Single-residue swaps in an antibody Fv designed against a gammaproteobacterial ferredoxin

The starting design is an antibody Fv modelled against a largely helical face of a ferredoxin from Gammaproteobacteria. Structures and outcomes alike are computed, with each effect judged by a prediction model's interface score and none measured in the laboratory.

Target sequence: MTHHSAEHRSPEMNECIDNCTRCHAICLETISYCLSKGGKHAEPSHIALMSVCADICATSADAMLRGAEVHQYTCGACAEVCRKCADHCASMGEDAEMQRCADICRRCADTCARMAA

Starting design: VH: DVKLQESGGGSVKLGGSLKLSCVVSGFTFSGSVMSWVRQTPEKRLELVAVINPNGDDTYYPDNVKGRFTISRDNAENTLYLQMSSLKSEDTALYYCARRKFGRLEIDYWGQGTSVTVSS VL: DIQLTQSPASLAVSLGQRATISCRASQSVSDTVESYLHWYQHKPGQPPKLLIKYAKELQSGVPARFSGSGSGTDFTLNIHPVEEEDTATYYCQHVYSNPRTFGGGTKLEIK

Residues are numbered sequentially along each chain. Heavy-chain CDR-H3 lies across the target helices bearing Ala90 and Asp103, while light-chain CDR-L1 reaches target Arg22 and Ile26. Both chains meet at Glu94, in a target loop. Each variant is compared with its parent, the best design so far.

Variant 1. Heavy-chain Val50Pro replaces a CDR-H2 valine that rests against target Glu94. The swap is predicted to stabilize the complex and is carried forward. Proline only grazes Glu94, and light-chain Arg100 loses its hydrogen bond to that residue's backbone, but heavy-chain Leu104 gains a backbone hydrogen bond to target Asp103. The benefit may therefore come indirectly, from a small change in how the Fv sits.

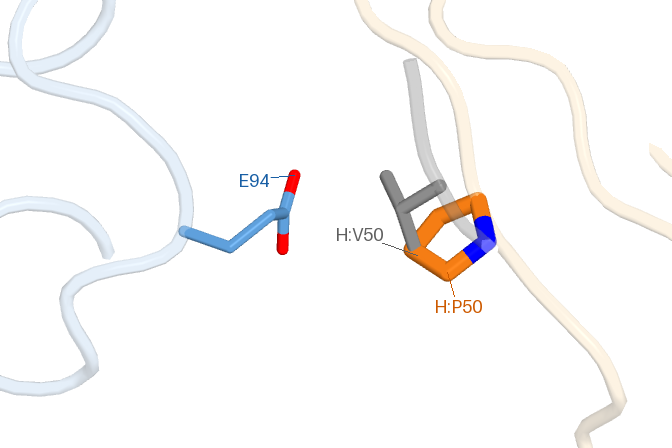
Heavy-chain Val50Pro beside target Glu94, with the old side chain in gray, the new one in orange and the target in blue. Here and below, any dashes link polar atoms that lie close in one sampled model; some don't hold up in repeat predictions, and the text doesn't count them.

Variant 2. Heavy-chain Leu104Gly removes a CDR-H3 side chain that lies against target Arg100 and Asp103. The variant is far inferior by the score, and the parent stands. No reliable pose emerges, so its contacts cannot be described. The leucine probably supplies nonpolar bulk that seats the loop on the helix, and glycine may also loosen the backbone.

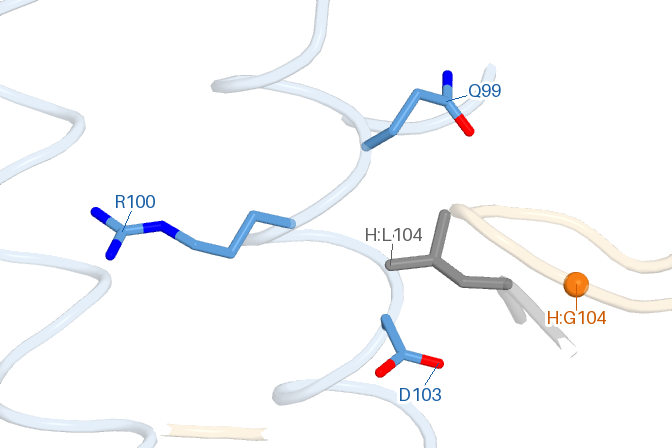
Heavy-chain Leu104Gly with target Gln99, Arg100 and Asp103.

Variant 3. Heavy-chain Val33Asn alters a CDR-H1 residue with no consistent target contact. Predicted binding is essentially unchanged, so valine stays. The asparagine forms a hydrogen bond to target Glu94, while the backbone bond between heavy-chain Gly102 and target Asp103 disappears. Gains and losses may roughly cancel.

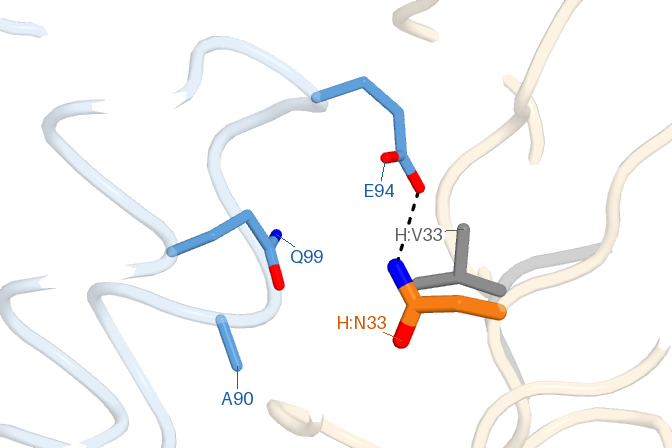
Heavy-chain Val33Asn near target Ala90, Glu94 and Gln99, with the parent laid onto the variant's pose.

Variant 4. Heavy-chain Phe101Tyr adds a hydroxyl to a CDR-H3 ring that contacts target Ala90. It is predicted to boost binding, and this variant becomes the parent. Tyrosine keeps the Ala90 contact and hydrogen-bonds to the backbone of target Ser91, while its own backbone bonds to target Arg106. The gain likely comes from adding polar anchors without giving up the ring's packing.

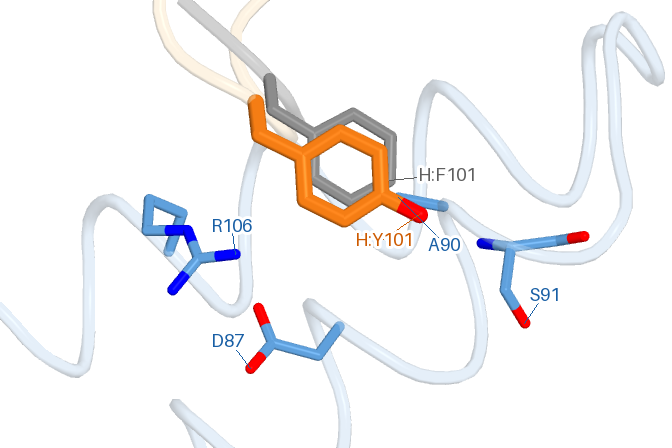
Heavy-chain Phe101Tyr among target Asp87, Ala90, Ser91 and Arg106.

Variant 5. Light-chain Arg100Gln replaces the CDR-L3 arginine that forms a salt bridge with target Glu94. The swap is predicted to destabilize the complex and is dropped. Glutamine makes no lasting contact with the target, presumably because it lacks both the charge and the reach to pair with the glutamate.

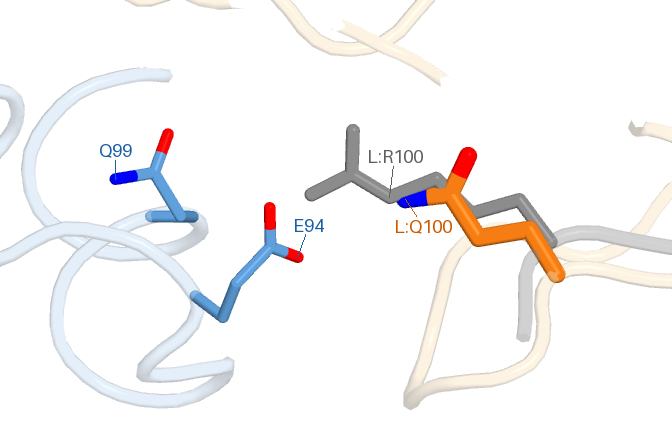
Light-chain Arg100Gln with target Glu94 and Gln99.

Variant 6. Light-chain Tyr36Trp enlarges a CDR-L1 aromatic residue that leans on target Arg100. This variant is far superior by the score and becomes the parent. Tryptophan touches target Asp103 and Ile104 as well as Arg100, and light-chain Asp31 gains a salt bridge to that same arginine. The broad indole ring appears to cover helix surface that smaller side chains leave open.

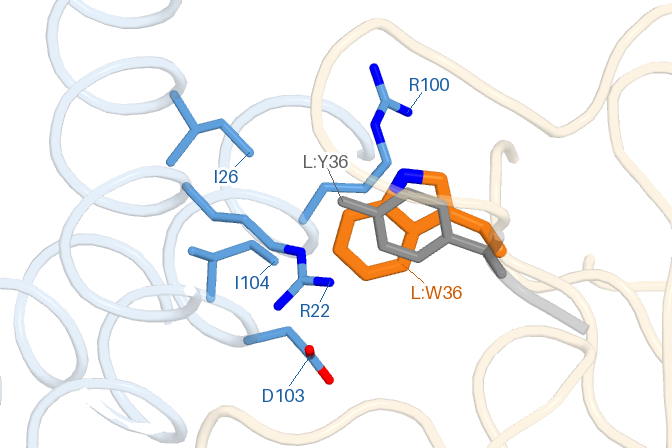
Light-chain Tyr36Trp amid target Arg22, Ile26, Arg100, Asp103 and Ile104.

Variant 7. Heavy-chain Tyr101Arg exchanges the tyrosine that contacts target Ala90 and hydrogen-bonds with Ser91 and Arg106. The change is predicted to diminish binding, so tyrosine is retained. Arginine merely brushes target Asp87, Ala90 and Arg106, forming no salt bridge with the aspartate. A flexible, charged chain seems to settle on this patch less well than an aromatic ring.

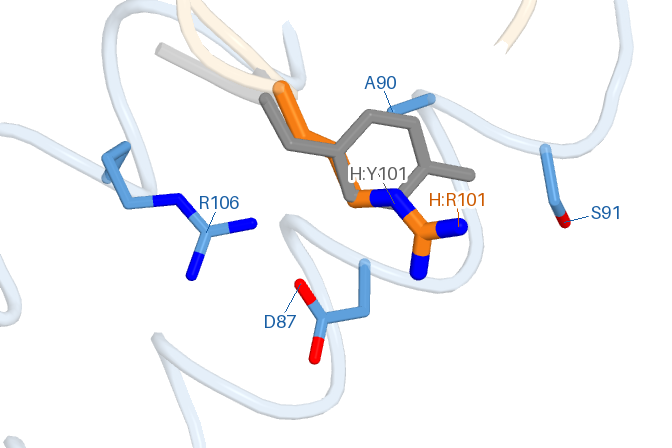
Heavy-chain Tyr101Arg among target Asp87, Ala90, Ser91 and Arg106.

Variant 8. Light-chain Tyr54Phe takes the hydroxyl from a CDR-L2 tyrosine that hydrogen-bonds to target Asp103 and lies against Asp103 and Arg107. It is predicted to destabilize the complex greatly and is not kept. The ring still touches both residues, but the hydrogen bond is gone. Heavy-chain Leu104 and Tyr59 also lose their contacts with target Asp103 and Glu94, respectively. A likely cost is that the Asp103 carboxylate remains covered while losing a polar partner.

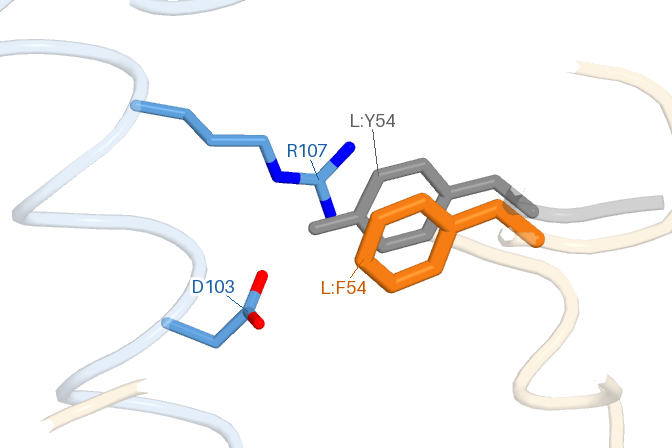
Light-chain Tyr54Phe beside target Asp103 and Arg107.

Variant 9. Heavy-chain Leu104Gln puts a polar side chain where leucine spans target Gln99, Arg100 and Asp103 and bonds to Asp103 through its backbone. By the score the variant is inferior, and leucine stays. Glutamine retains only the Gln99 contact, and neighbouring heavy-chain Arg103 no longer rests on target Arg106. Together with the glycine result, this suggests that both bulk and nonpolar character matter here.

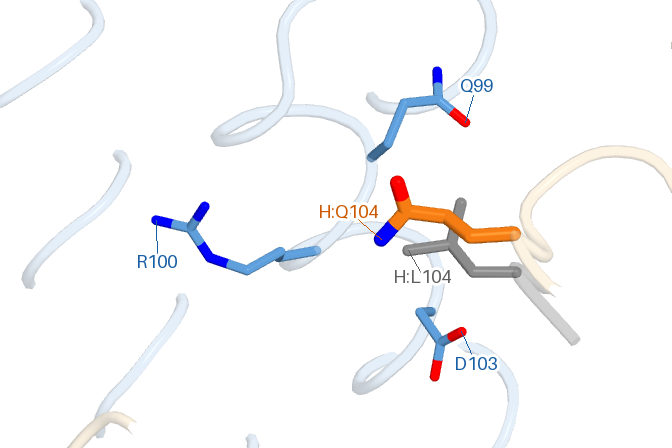
Heavy-chain Leu104Gln with target Gln99, Arg100 and Asp103.

Variant 10. Heavy-chain Gly102Tyr adds a large side chain where the CDR-H3 backbone hydrogen-bonds to the backbone of target Asp103. The swap is predicted to diminish binding and is set aside. Tyrosine lies against target Arg106, but the glycine's bond is lost, as are the backbone bonds from heavy-chain Tyr101 and Leu104 to the target. Glycine probably permits a close approach or loop shape that the ring prevents.

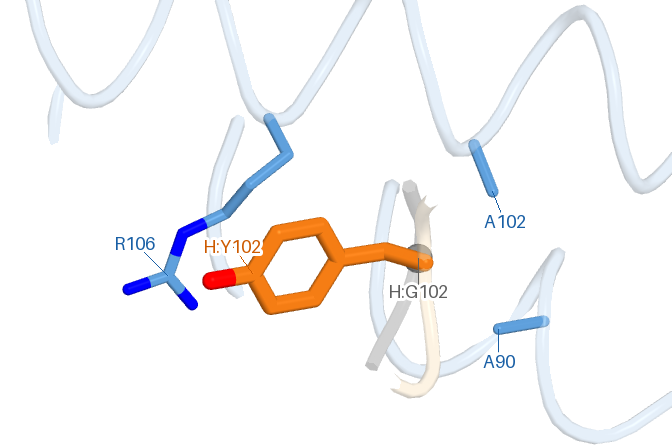
Heavy-chain Gly102Tyr near target Ala90, Ala102 and Arg106.

Variant 11. Light-chain Trp36Ile substitutes a branched aliphatic residue for the indole covering target Arg100, Asp103 and Ile104. The result is far inferior by the score, so tryptophan remains. Isoleucine reaches only Arg100, and contacts elsewhere rearrange, with both gains and losses. Hydrophobicity alone seems insufficient, and the comparison with tyrosine also points to the value of a wide, flat ring.

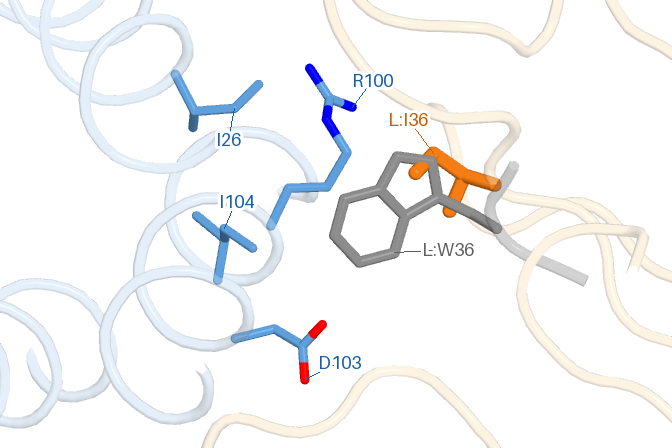
Light-chain Trp36Ile amid target Ile26, Arg100, Asp103 and Ile104.

Variant 12. Light-chain Arg100Met places a long, uncharged side chain at the salt bridge to target Glu94. This is predicted to destabilize the complex, and the parent is unchanged. Methionine loses the bridge and makes only glancing contact with target Gln99. Since neither glutamine nor methionine matches arginine, the positive charge is probably what counts.

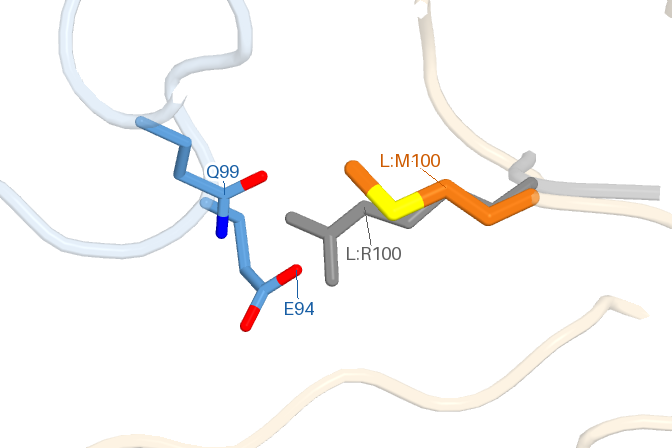
Light-chain Arg100Met with target Glu94 and Gln99.

Variant 13. Light-chain Tyr96Asp changes a CDR-L3 residue that both rests against target Arg100 and bonds to it through the backbone. The variant is inferior by the score and is discarded. The backbone bond survives, but the packing is lost and no salt bridge replaces it. This target arginine appears better served here by an aromatic surface than by a short acidic group.

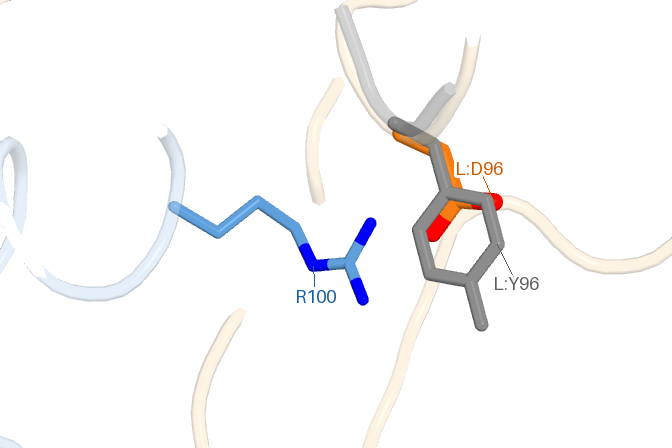
Light-chain Tyr96Asp beside target Arg100.

Variant 14. Heavy-chain Tyr59Lys introduces a positive charge at a CDR-H2 position touching target Glu94. The variant is level with the parent by the score, and tyrosine is kept. Lysine touches Glu94 in turn without forming a salt bridge, which suggests that either side chain can supply this contact.

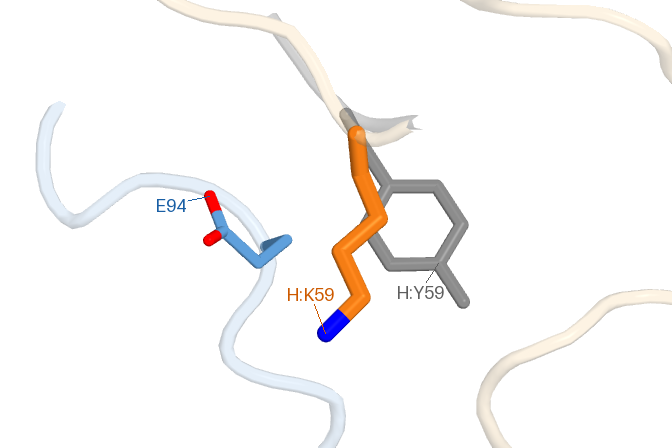
Heavy-chain Tyr59Lys beside target Glu94.

Variant 15. Light-chain Glu34Leu replaces a CDR-L1 glutamate that forms salt bridges with target Arg22 and Arg107. The swap is predicted to diminish binding sharply and is not adopted. Leucine lies against target Arg22 and Ile104, but both bridges vanish. Nonpolar contact apparently cannot make up for a negative charge between the arginines.

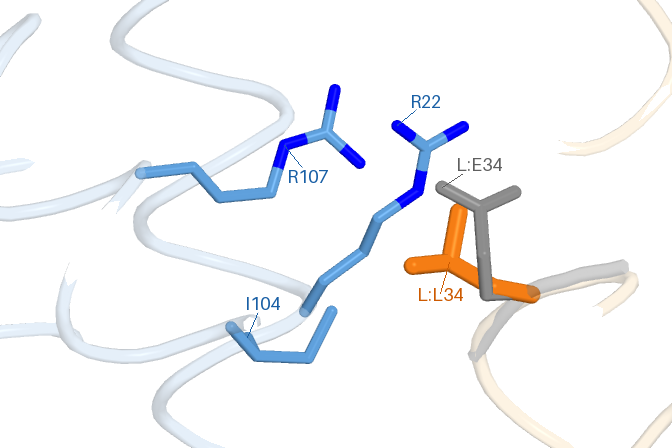
Light-chain Glu34Leu with target Arg22, Ile104 and Arg107.

The best design overall is variant 6, which combines heavy-chain Val50Pro + Phe101Tyr with light-chain Tyr36Trp. It is far superior to the starting design by the score, and its interface is predicted with confidence.

Final design: VH: DVKLQESGGGSVKLGGSLKLSCVVSGFTFSGSVMSWVRQTPEKRLELVAPINPNGDDTYYPDNVKGRFTISRDNAENTLYLQMSSLKSEDTALYYCARRKYGRLEIDYWGQGTSVTVSS VL: DIQLTQSPASLAVSLGQRATISCRASQSVSDTVESWLHWYQHKPGQPPKLLIKYAKELQSGVPARFSGSGSGTDFTLNIHPVEEEDTATYYCQHVYSNPRTFGGGTKLEIK

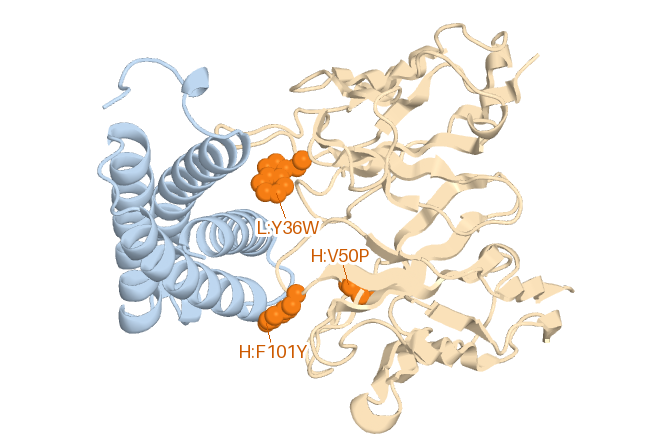
The whole final complex, with the target in pale blue, the Fv in pale orange and the side chains that differ from the start as orange spheres.

Against this target, the predictions favor close coverage of the helix running from Gln99 to Arg107. That calls for a broad aromatic ring at light-chain 36, nonpolar bulk at heavy-chain 104 and a ring at light-chain 96. Target Asp103 also draws on polar partners, notably the hydroxyl of light-chain Tyr54 and the backbone around heavy-chain Gly102. Beside target Ala90 and Ser91, the favored residue at heavy-chain 101 is tyrosine, which can both pack and hydrogen-bond.

The predictions also favor complementary charges on either side: an acid at light-chain 34 for target Arg22 and Arg107, and arginine at light-chain 100 for target Glu94. Proline is preferred to valine at heavy-chain 50, perhaps indirectly, while heavy-chain 33 and 59 each tolerate the one swap tried. The changes to avoid are neutralizing those salt bridges, removing the light-chain Tyr54 hydroxyl, adding bulk at heavy-chain 102, and trading the main packing residues for smaller or charged ones.